# Reading a nanobody interface on an anti-sigma factor antagonist

A leucine sits on a helix of this bacterial anti-sigma factor antagonist, flanked by glycines whose lack of side chains leaves it open to a partner. Our binder, a nanobody, lies across this surface. All structures and binding outcomes here are computed, and none is measured.

Target sequence: MDSNKFTEQELTGHISLITLGNMLDNYNAEQLVQAILRAQERDFKYIIIDCERLEFLSSAGVGAILGTIETSRESGGDIILCNLSGTIAHVLQVLDLHDFLTTAATRQEALAICGAKQGSPS

Starting nanobody: DVQLQASGGGSVQAGGSLRLSCVASQNIFSKSLNGWYRQVPGSQRERVALIARRFTLYAGSVEGRFTISRDNAKNSIYLQMNNLKPEDSAVYYCRAGNGKSYWGQGTQVTVSS

Co-folded model of the target and the binder:
Amino acid sequence: MDSNKFTEQELTGHISLITLGNMLDNYNAEQLVQAILRAQERDFKYIIIDCERLEFLSSAGVGAILGTIETSRESGGDIILCNLSGTIAHVLQVLDLHDFLTTAATRQEALAICGAKQGSPS
Amino acid sequence: DVQLQASGGGSVQAGGSLRLSCVASQNIFSKSLNGWYRQVPGSQRERVALIARRFTLYAGSVEGRFTISRDNAKNSIYLQMNNLKPEDSAVYYCRAGNGKSYWGQGTQVTVSS
């Protein structure tokens, strides 16, 4: 079984969930972009990226998230990262992105953020 | 409301350099996802460079030749364009986004052989 395979599924409240494998590199970054674009084309305004398995995040991976997040935010939604390991959280902190990106400790907290934001104008 | 003003375009020969500037009416670039985009007539606008906090990313066609930068004190972002090629000719637009998209009016870059 390919432990680095992405999965995509729809959650309650019209929220797209993308679950990452153990690395986000040059090949995976393009897969992530396509998964996000598919969700956005299906009018999912909130996209949760579950990073529980994620152990390695490249600049291409960061670029995939940043290169697509504006479409979600312009629609009144967001892309939310959850279950960040300490290592991955540190990468984002070094880039000074830790408070630019929306993060949650757990998937449940990410869902709660989506619920709270759906009542706010963008 | 935030307004962005792009400038610095012009005509140069291949191999030349230009520096584009984009000035915001308010302090927005420190907190937003910023970029430079370009468009030739009949084509879709393409992202050339992106800057958010300490992260930068470039289109493959300009990597190593173009540099995006931000000066928060001047409410400005810049695009330094070196070793320009005829295929870089386009109208260049700056953008800032933080839940809402703000665009500059564009500045023409023309690179002749």

Numbering runs sequentially along each chain, without an antibody scheme. Mutations always belong to the binder, and each mutant is compared with the working design, the best so far.

At the start, the binder's CDR2 loop places F55 against the target's S59, V62, G63 and that leucine, L66, while R53 and R54 meet the target's V94 to D99 stretch. In CDR3, R95 faces the target's acidic helix residues E70 and E74.

## 1. Does R53K/R95D/G97R weaken the interaction between binder and target?

Yes, it is predicted to weaken it greatly, and no reliable pose emerges. Binder R53 normally forms salt bridges with the target's D96 and D99, as R95 does with E70 and E74. Lysine keeps the charge at 53, but aspartate at 95 would face acids and probably be repelled. The original G97 has no steady contact to lose.

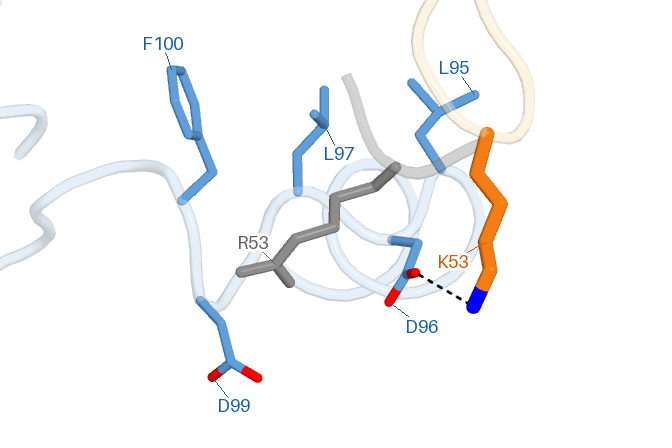
R53K near the target's D96, L97 and D99, with the old side chain gray, the new one orange and target residues blue. In every panel, a dashed line is a polar contact in that particular model; the text counts only contacts that most of the models share.

## 2. Would you expect L50H/R53Y/G99D to help this binder engage the target?

No, it should hinder engagement severely, and the model cannot place the binder with confidence. Histidine puts a polar ring where L50 rests on target L66, tyrosine removes the charge that pairs with target D96 and D99, and aspartate adds an acid near target E74. Any of these could contribute.

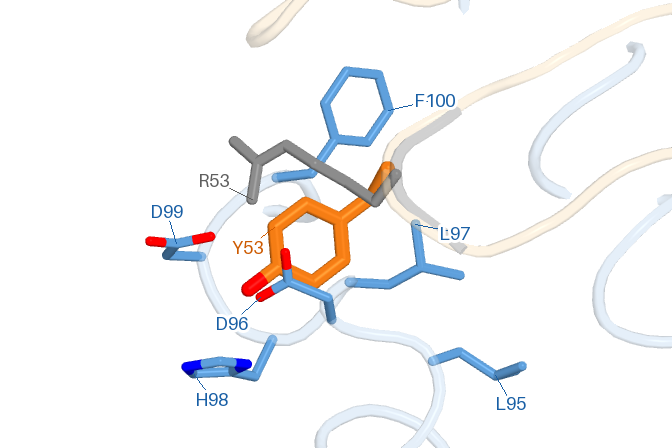
R53Y, laid onto the earlier design's pose, near the target's D96, L97 and D99.

## 3. Is A52V/N98R likely to strengthen binding?

Yes, the prediction improves. In CDR2, A52 only grazes the target's L66 and L97, whereas valine packs against them and F100. Binder F55 also gains target L95. Since position 98 makes no steady contact before or after, better filling of this hydrophobic patch is the likelier explanation. Both mutations enter the working design.

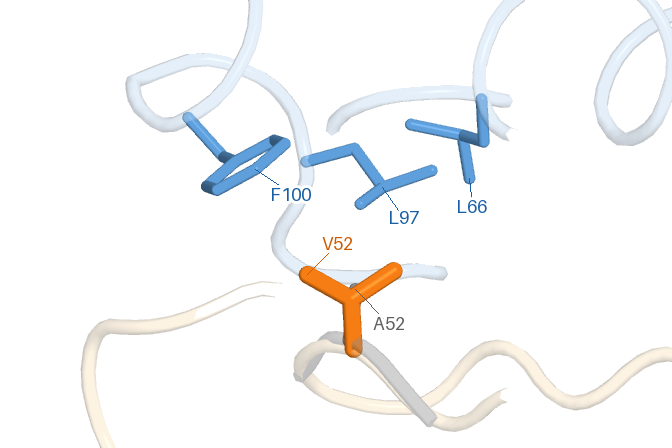
A52V beside the target's L66, L97 and F100.

## 4. Does R53N/R54V/F55T weaken the interaction?

Yes, the computed interaction is far weaker. N53 still hydrogen bonds to the backbone of target D96 but cannot form salt bridges. V54 gives up the backbone hydrogen bonds to target V94 and L95, and T55 hardly reaches the helix that phenylalanine covers. Shortening these CDR2 side chains seems to cost both electrostatic attraction and buried surface.

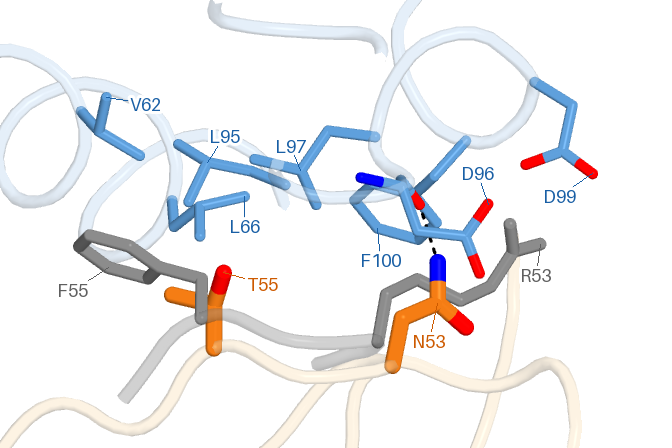
R53N and F55T with the target's V62, L66, D96 and D99.

## 5. Would you expect K31R/R54L/S101R to help engagement?

No, it should hinder engagement. Position 31 in CDR1 still just brushes target F100. L54 retains packing on target L95 and D96 but loses the hydrogen bond to the V94 backbone. R101 forms a salt bridge with target E74 while binder R95 loses its own, so the added charge may merely replace an existing pairing.

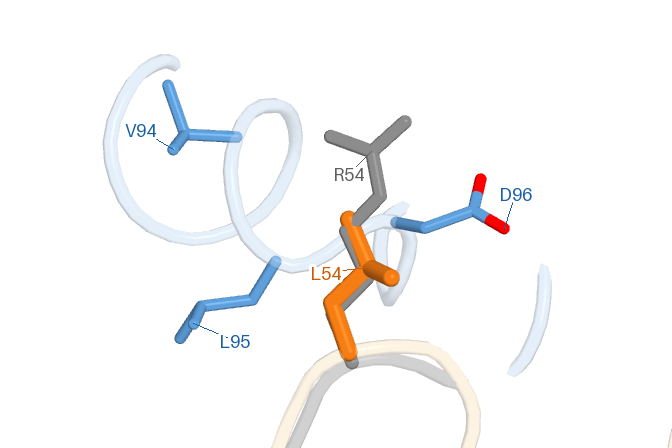
R54L beside the target's V94, L95 and D96.

## 6. Is F55L/G99A likely to strengthen binding?

No, it probably weakens it a great deal. Binder F55 spans the target's S59, V62, G63, L66 and L95, but leucine holds only L66. Position 99 stays at the fringe of target R73 and E74. A broad, flat ring plausibly covers the shallow surface around the target's glycine better than a branched chain.

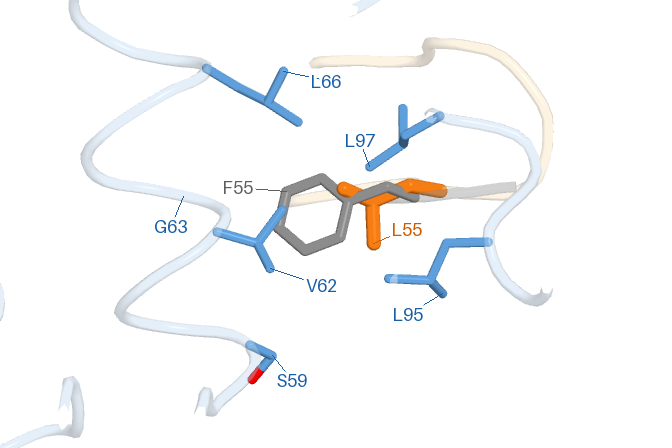
F55L against the target's S59, V62, G63, L66 and L95.

## 7. Does V52A/S101G weaken the interaction?

Yes, the prediction falls sharply and yields no dependable pose. Alanine withdraws the bulk that meets target L66, L97 and F100. Glycine removes the serine's hydrogen bond to target E74 and may loosen CDR3. The starting design has a pose with A52, so that reversal alone is an unlikely explanation.

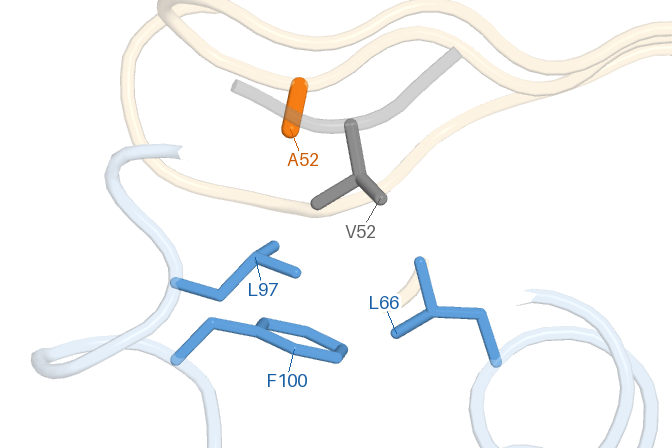
V52A beside the target's L66, L97 and F100.

## 8. Would you expect L33I/R53K/F55Y to help engagement?

No, it should hinder engagement badly, conservative as the mutations look. I33 in CDR1 loses target L66. K53 keeps a salt bridge with target D96 but loses D99 and the backbone hydrogen bond, suggesting that arginine's forked tip offers more than charge. Y55 gains hydrogen bonds to the backbone of target S59 and G63 but no longer packs on S59 or L95.

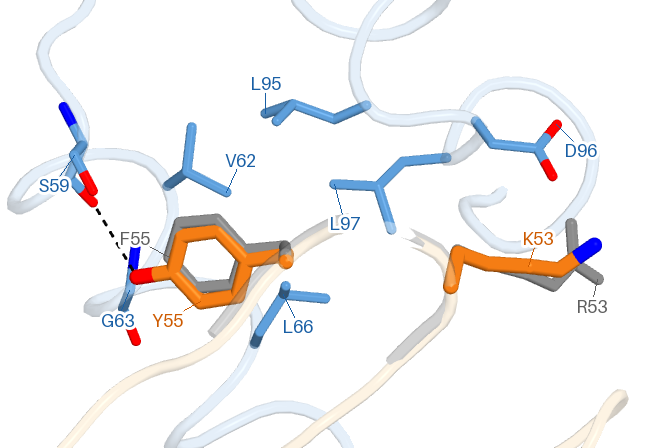
F55Y and R53K with the target's S59, G63, L66 and D96.

## 9. Is L33R/R54Y/F55L likely to strengthen binding?

No, it probably weakens it greatly, leaving no trustworthy pose to inspect. Arginine brings charge to where L33 touches the target's nonpolar L66 and F100, as well as E70. Tyrosine replaces the arginine that bonds to the target's V94 backbone, and position 55 loses its ring. Their separate effects are unknown.

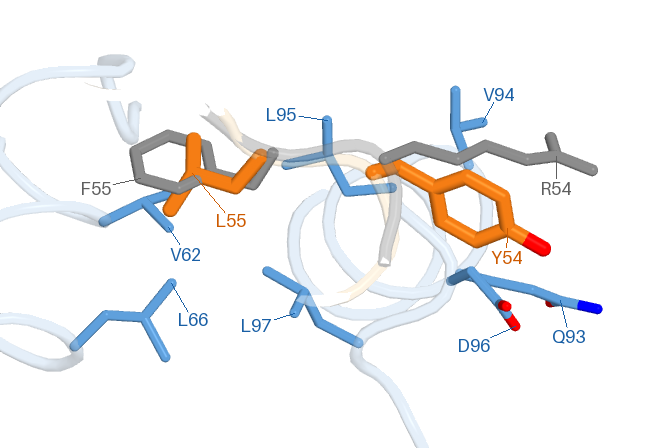
F55L and R54Y, laid onto the earlier design's pose, near the target's V62, L66, V94 and L95.

## 10. Does L50R/F55Y/G99A weaken the interaction?

Yes, the modelled interaction weakens. R50 gains a salt bridge with target E70 and a hydrogen bond to the G67 backbone, while A99 remains peripheral. However, Y55 loses target G63 and L95, binder L33 loses L66, and V52 loses L97. The new polar contacts apparently fail to repay the lost packing.

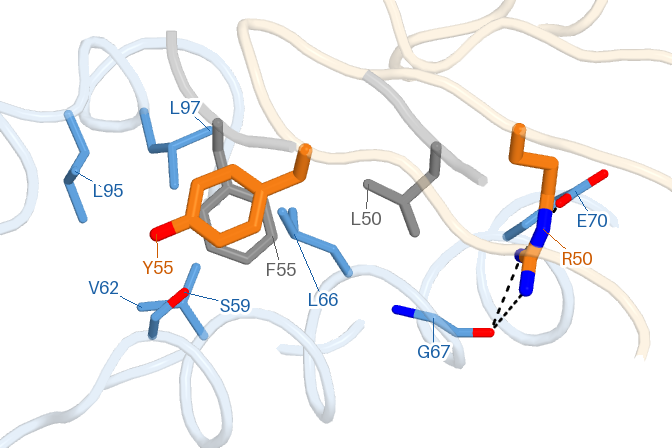
F55Y and L50R with the target's V62, L66, G67 and E70.

## 11. Would you expect R53Y/R95H/G99K to help engagement?

No, it should be a major hindrance. Y53 lies against target D96 without arginine's salt bridges. H95 hydrogen bonds to target E70 but drops the salt bridge with E74, and K99 finds no steady partner. Binder R54 now pairs with D96, yet removing charge opposite both acidic patches probably outweighs that gain.

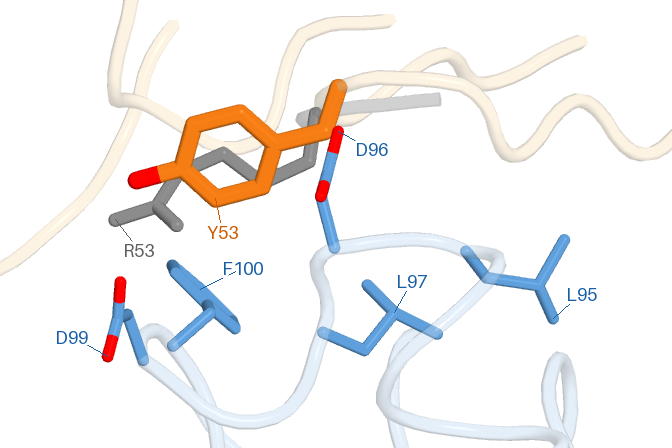
R53Y near the target's D96, L97 and D99.

## 12. Is K31N/L33T/S101A likely to strengthen binding?

Yes, stronger binding is predicted. T33 gives up leucine's packing on target L66 and F100 but offers a hydroxyl to E70. Binder R53 and R98 now pack on F100, perhaps using the vacated room, although R98 also nears the like-charged target R73. N31 remains marginal, and A101 loses the hydrogen bond to target E74, which therefore seems dispensable. All three mutations join the working design.

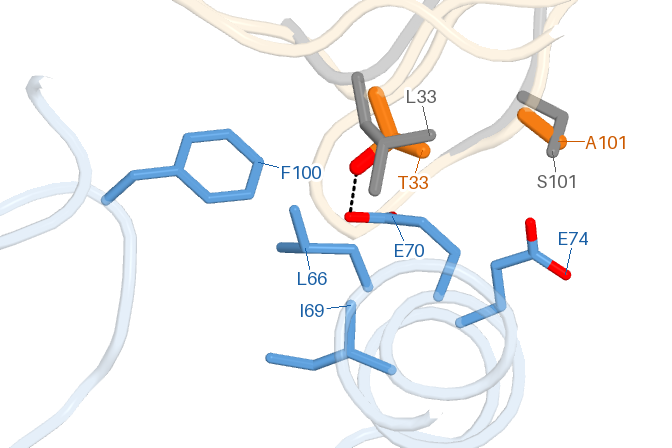
L33T and S101A with the target's L66, E70, E74 and F100.

## 13. Does R53T/R95G/K100P weaken the interaction?

Yes, the predicted loss is large. T53 hydrogen bonds to the backbone of target L95 but abandons the salt bridges with D96 and D99. G95 cannot reach target E74, which position 100 only skims as either lysine or proline. Lost charge pairing is again a plausible cause, though glycine and proline may also reshape CDR3.

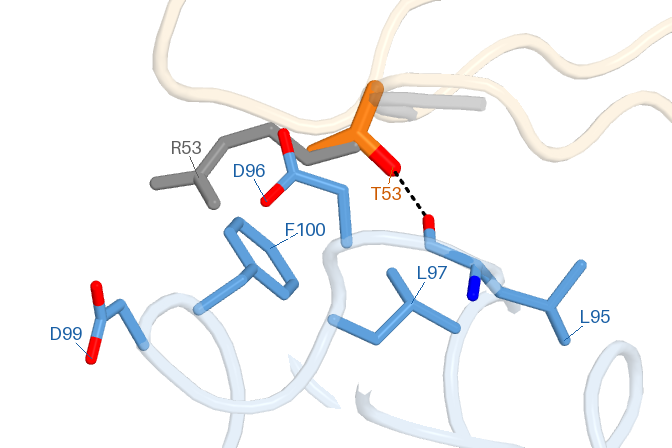
R53T near the target's L95, D96, L97 and D99.

## 14. Would you expect R95K/G99F/K100V to help engagement?

Yes, it should help. K95 forms salt bridges with target E70 and E74, where arginine at this stage pairs only with E74. F99 trades glycine's backbone hydrogen bond to E70 for packing on target R73, a good chemical partner for an aromatic ring. V100 makes no steady contact, and the binder's framework Y37 gains a hydrogen bond to E70. The credit cannot be divided, and all three mutations enter the working design.

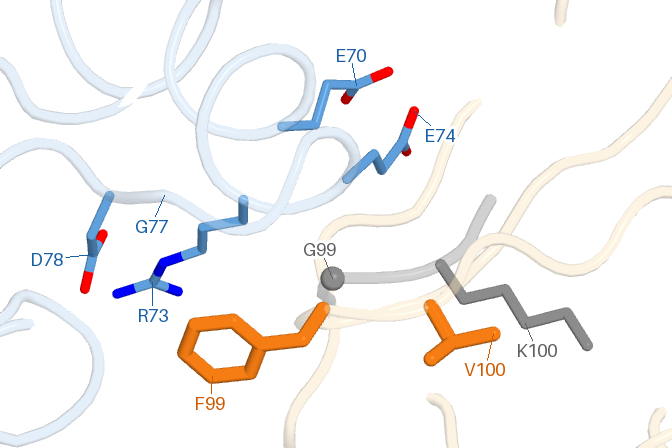
G99F and K100V near the target's E70, R73 and E74.

## 15. Is L57N/A101Q likely to strengthen binding?

No, it probably weakens it considerably. L57 in CDR2 barely meets the target, whereas asparagine hydrogen bonds to its S59. Q101 extends alanine's contact with target E74 to E70. Yet framework Y37 and R47 lose their hydrogen bonds to target E70 and G67, suggesting that the binder shifts unfavorably to accommodate the new contacts.

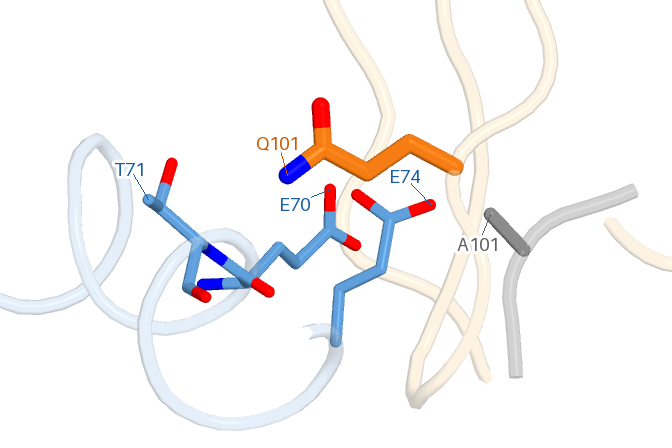
A101Q beside the target's E70, T71 and E74.

## 16. Does V52A/L57M/A101L weaken the interaction?

Yes, the computed interaction is weaker. A52 loses valine's snug contact with target L66 and F100. M57 packs on target G63 and L101 on E70 and E74, but binder K95 loses its salt bridge with E74. Extra bulk at the edges does not appear to make up for these losses.

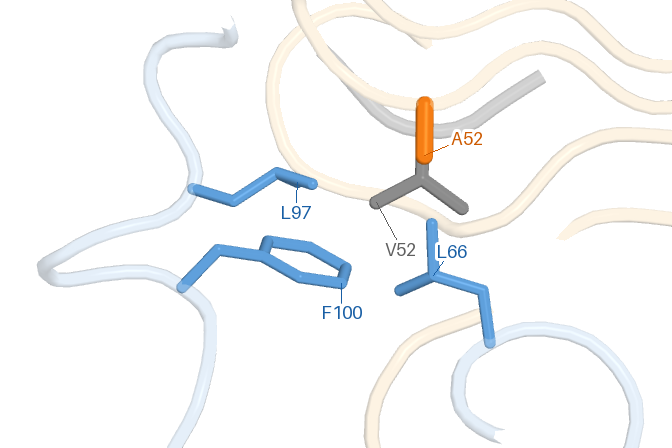
V52A near the target's L66, L97 and F100.

## 17. Would you expect F55L/K95H/A101N to help engagement?

No, it should hinder engagement strongly. L55 touches target S59, V62 and L95 but leaves G63 and L66. Histidine, shorter than lysine and mostly neutral, loses the salt bridges with target E70 and E74. N101 hydrogen bonds to E74, apparently too little compensation, especially as framework Y37 and R47 lose their hydrogen bonds.

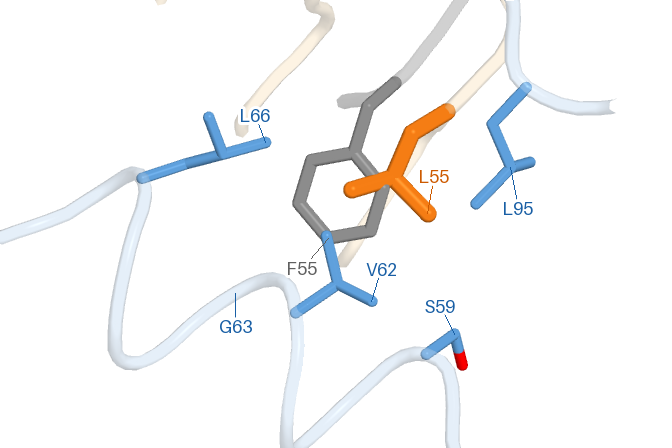
F55L against the target's S59, V62, G63, L66 and L95.

## 18. Is L50Y/F55E/F99W likely to strengthen binding?

No, it probably weakens it. Y50 keeps packing on target L66 and adds a hydrogen bond to its backbone, while W99 extends from target R73 to D78. E55, however, retains only L66 from phenylalanine's footprint. A carboxylate on this largely nonpolar surface is the likeliest liability.

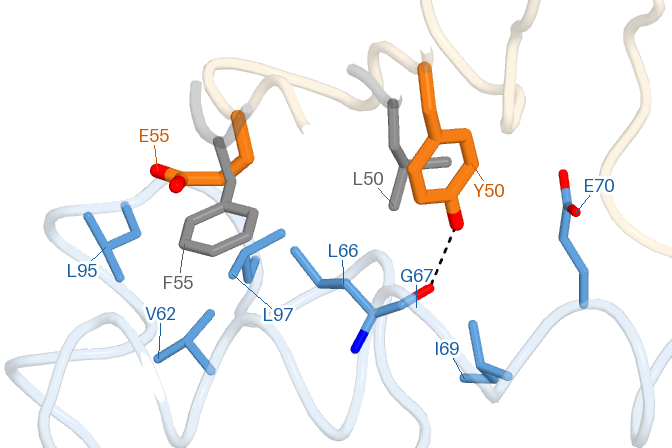
F55E and L50Y with the target's V62, L66 and G67.

## The resulting design and what the target wants

The best design is mutant 14, which carries K31N/L33T/A52V/R95K/N98R/G99F/K100V/S101A. It has a confidently modelled interface and is predicted to bind far better than the start.

Final nanobody: DVQLQASGGGSVQAGGSLRLSCVASQNIFSNSTNGWYRQVPGSQRERVALIVRRFTLYAGSVEGRFTISRDNAKNSIYLQMNNLKPEDSAVYYCKAGRFVAYWGQGTQVTVSS

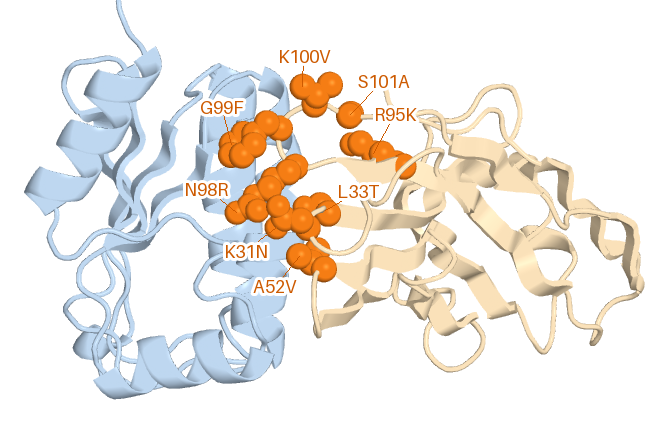
The final complex, with the target pale blue, the binder pale orange and side chains that differ from the start as orange spheres.

Every mutant combines mutations, so preferences at single positions are inferences. Over the target's S59 to L66 helix surface, the predictions favor phenylalanine at binder position 55, with L50 on target L66 and V52 on L66 and F100. Beside the target's loop, they favor R53 to pair with D96 and D99, and R54 to bond to the V94 backbone.

Opposite target E70 and E74, they favor a positive side chain at 95, lysine in the best design, with T33, Y37 and R47 gathered around E70. A small alanine at 101 and a phenylalanine at 99, against target R73, accompany the best prediction.

They argue against replacing R53 or F55, even with close relatives, against shrinking V52, and against removing the charge at 95. Added contacts at the edges are best avoided when they cost central packing or existing salt bridges.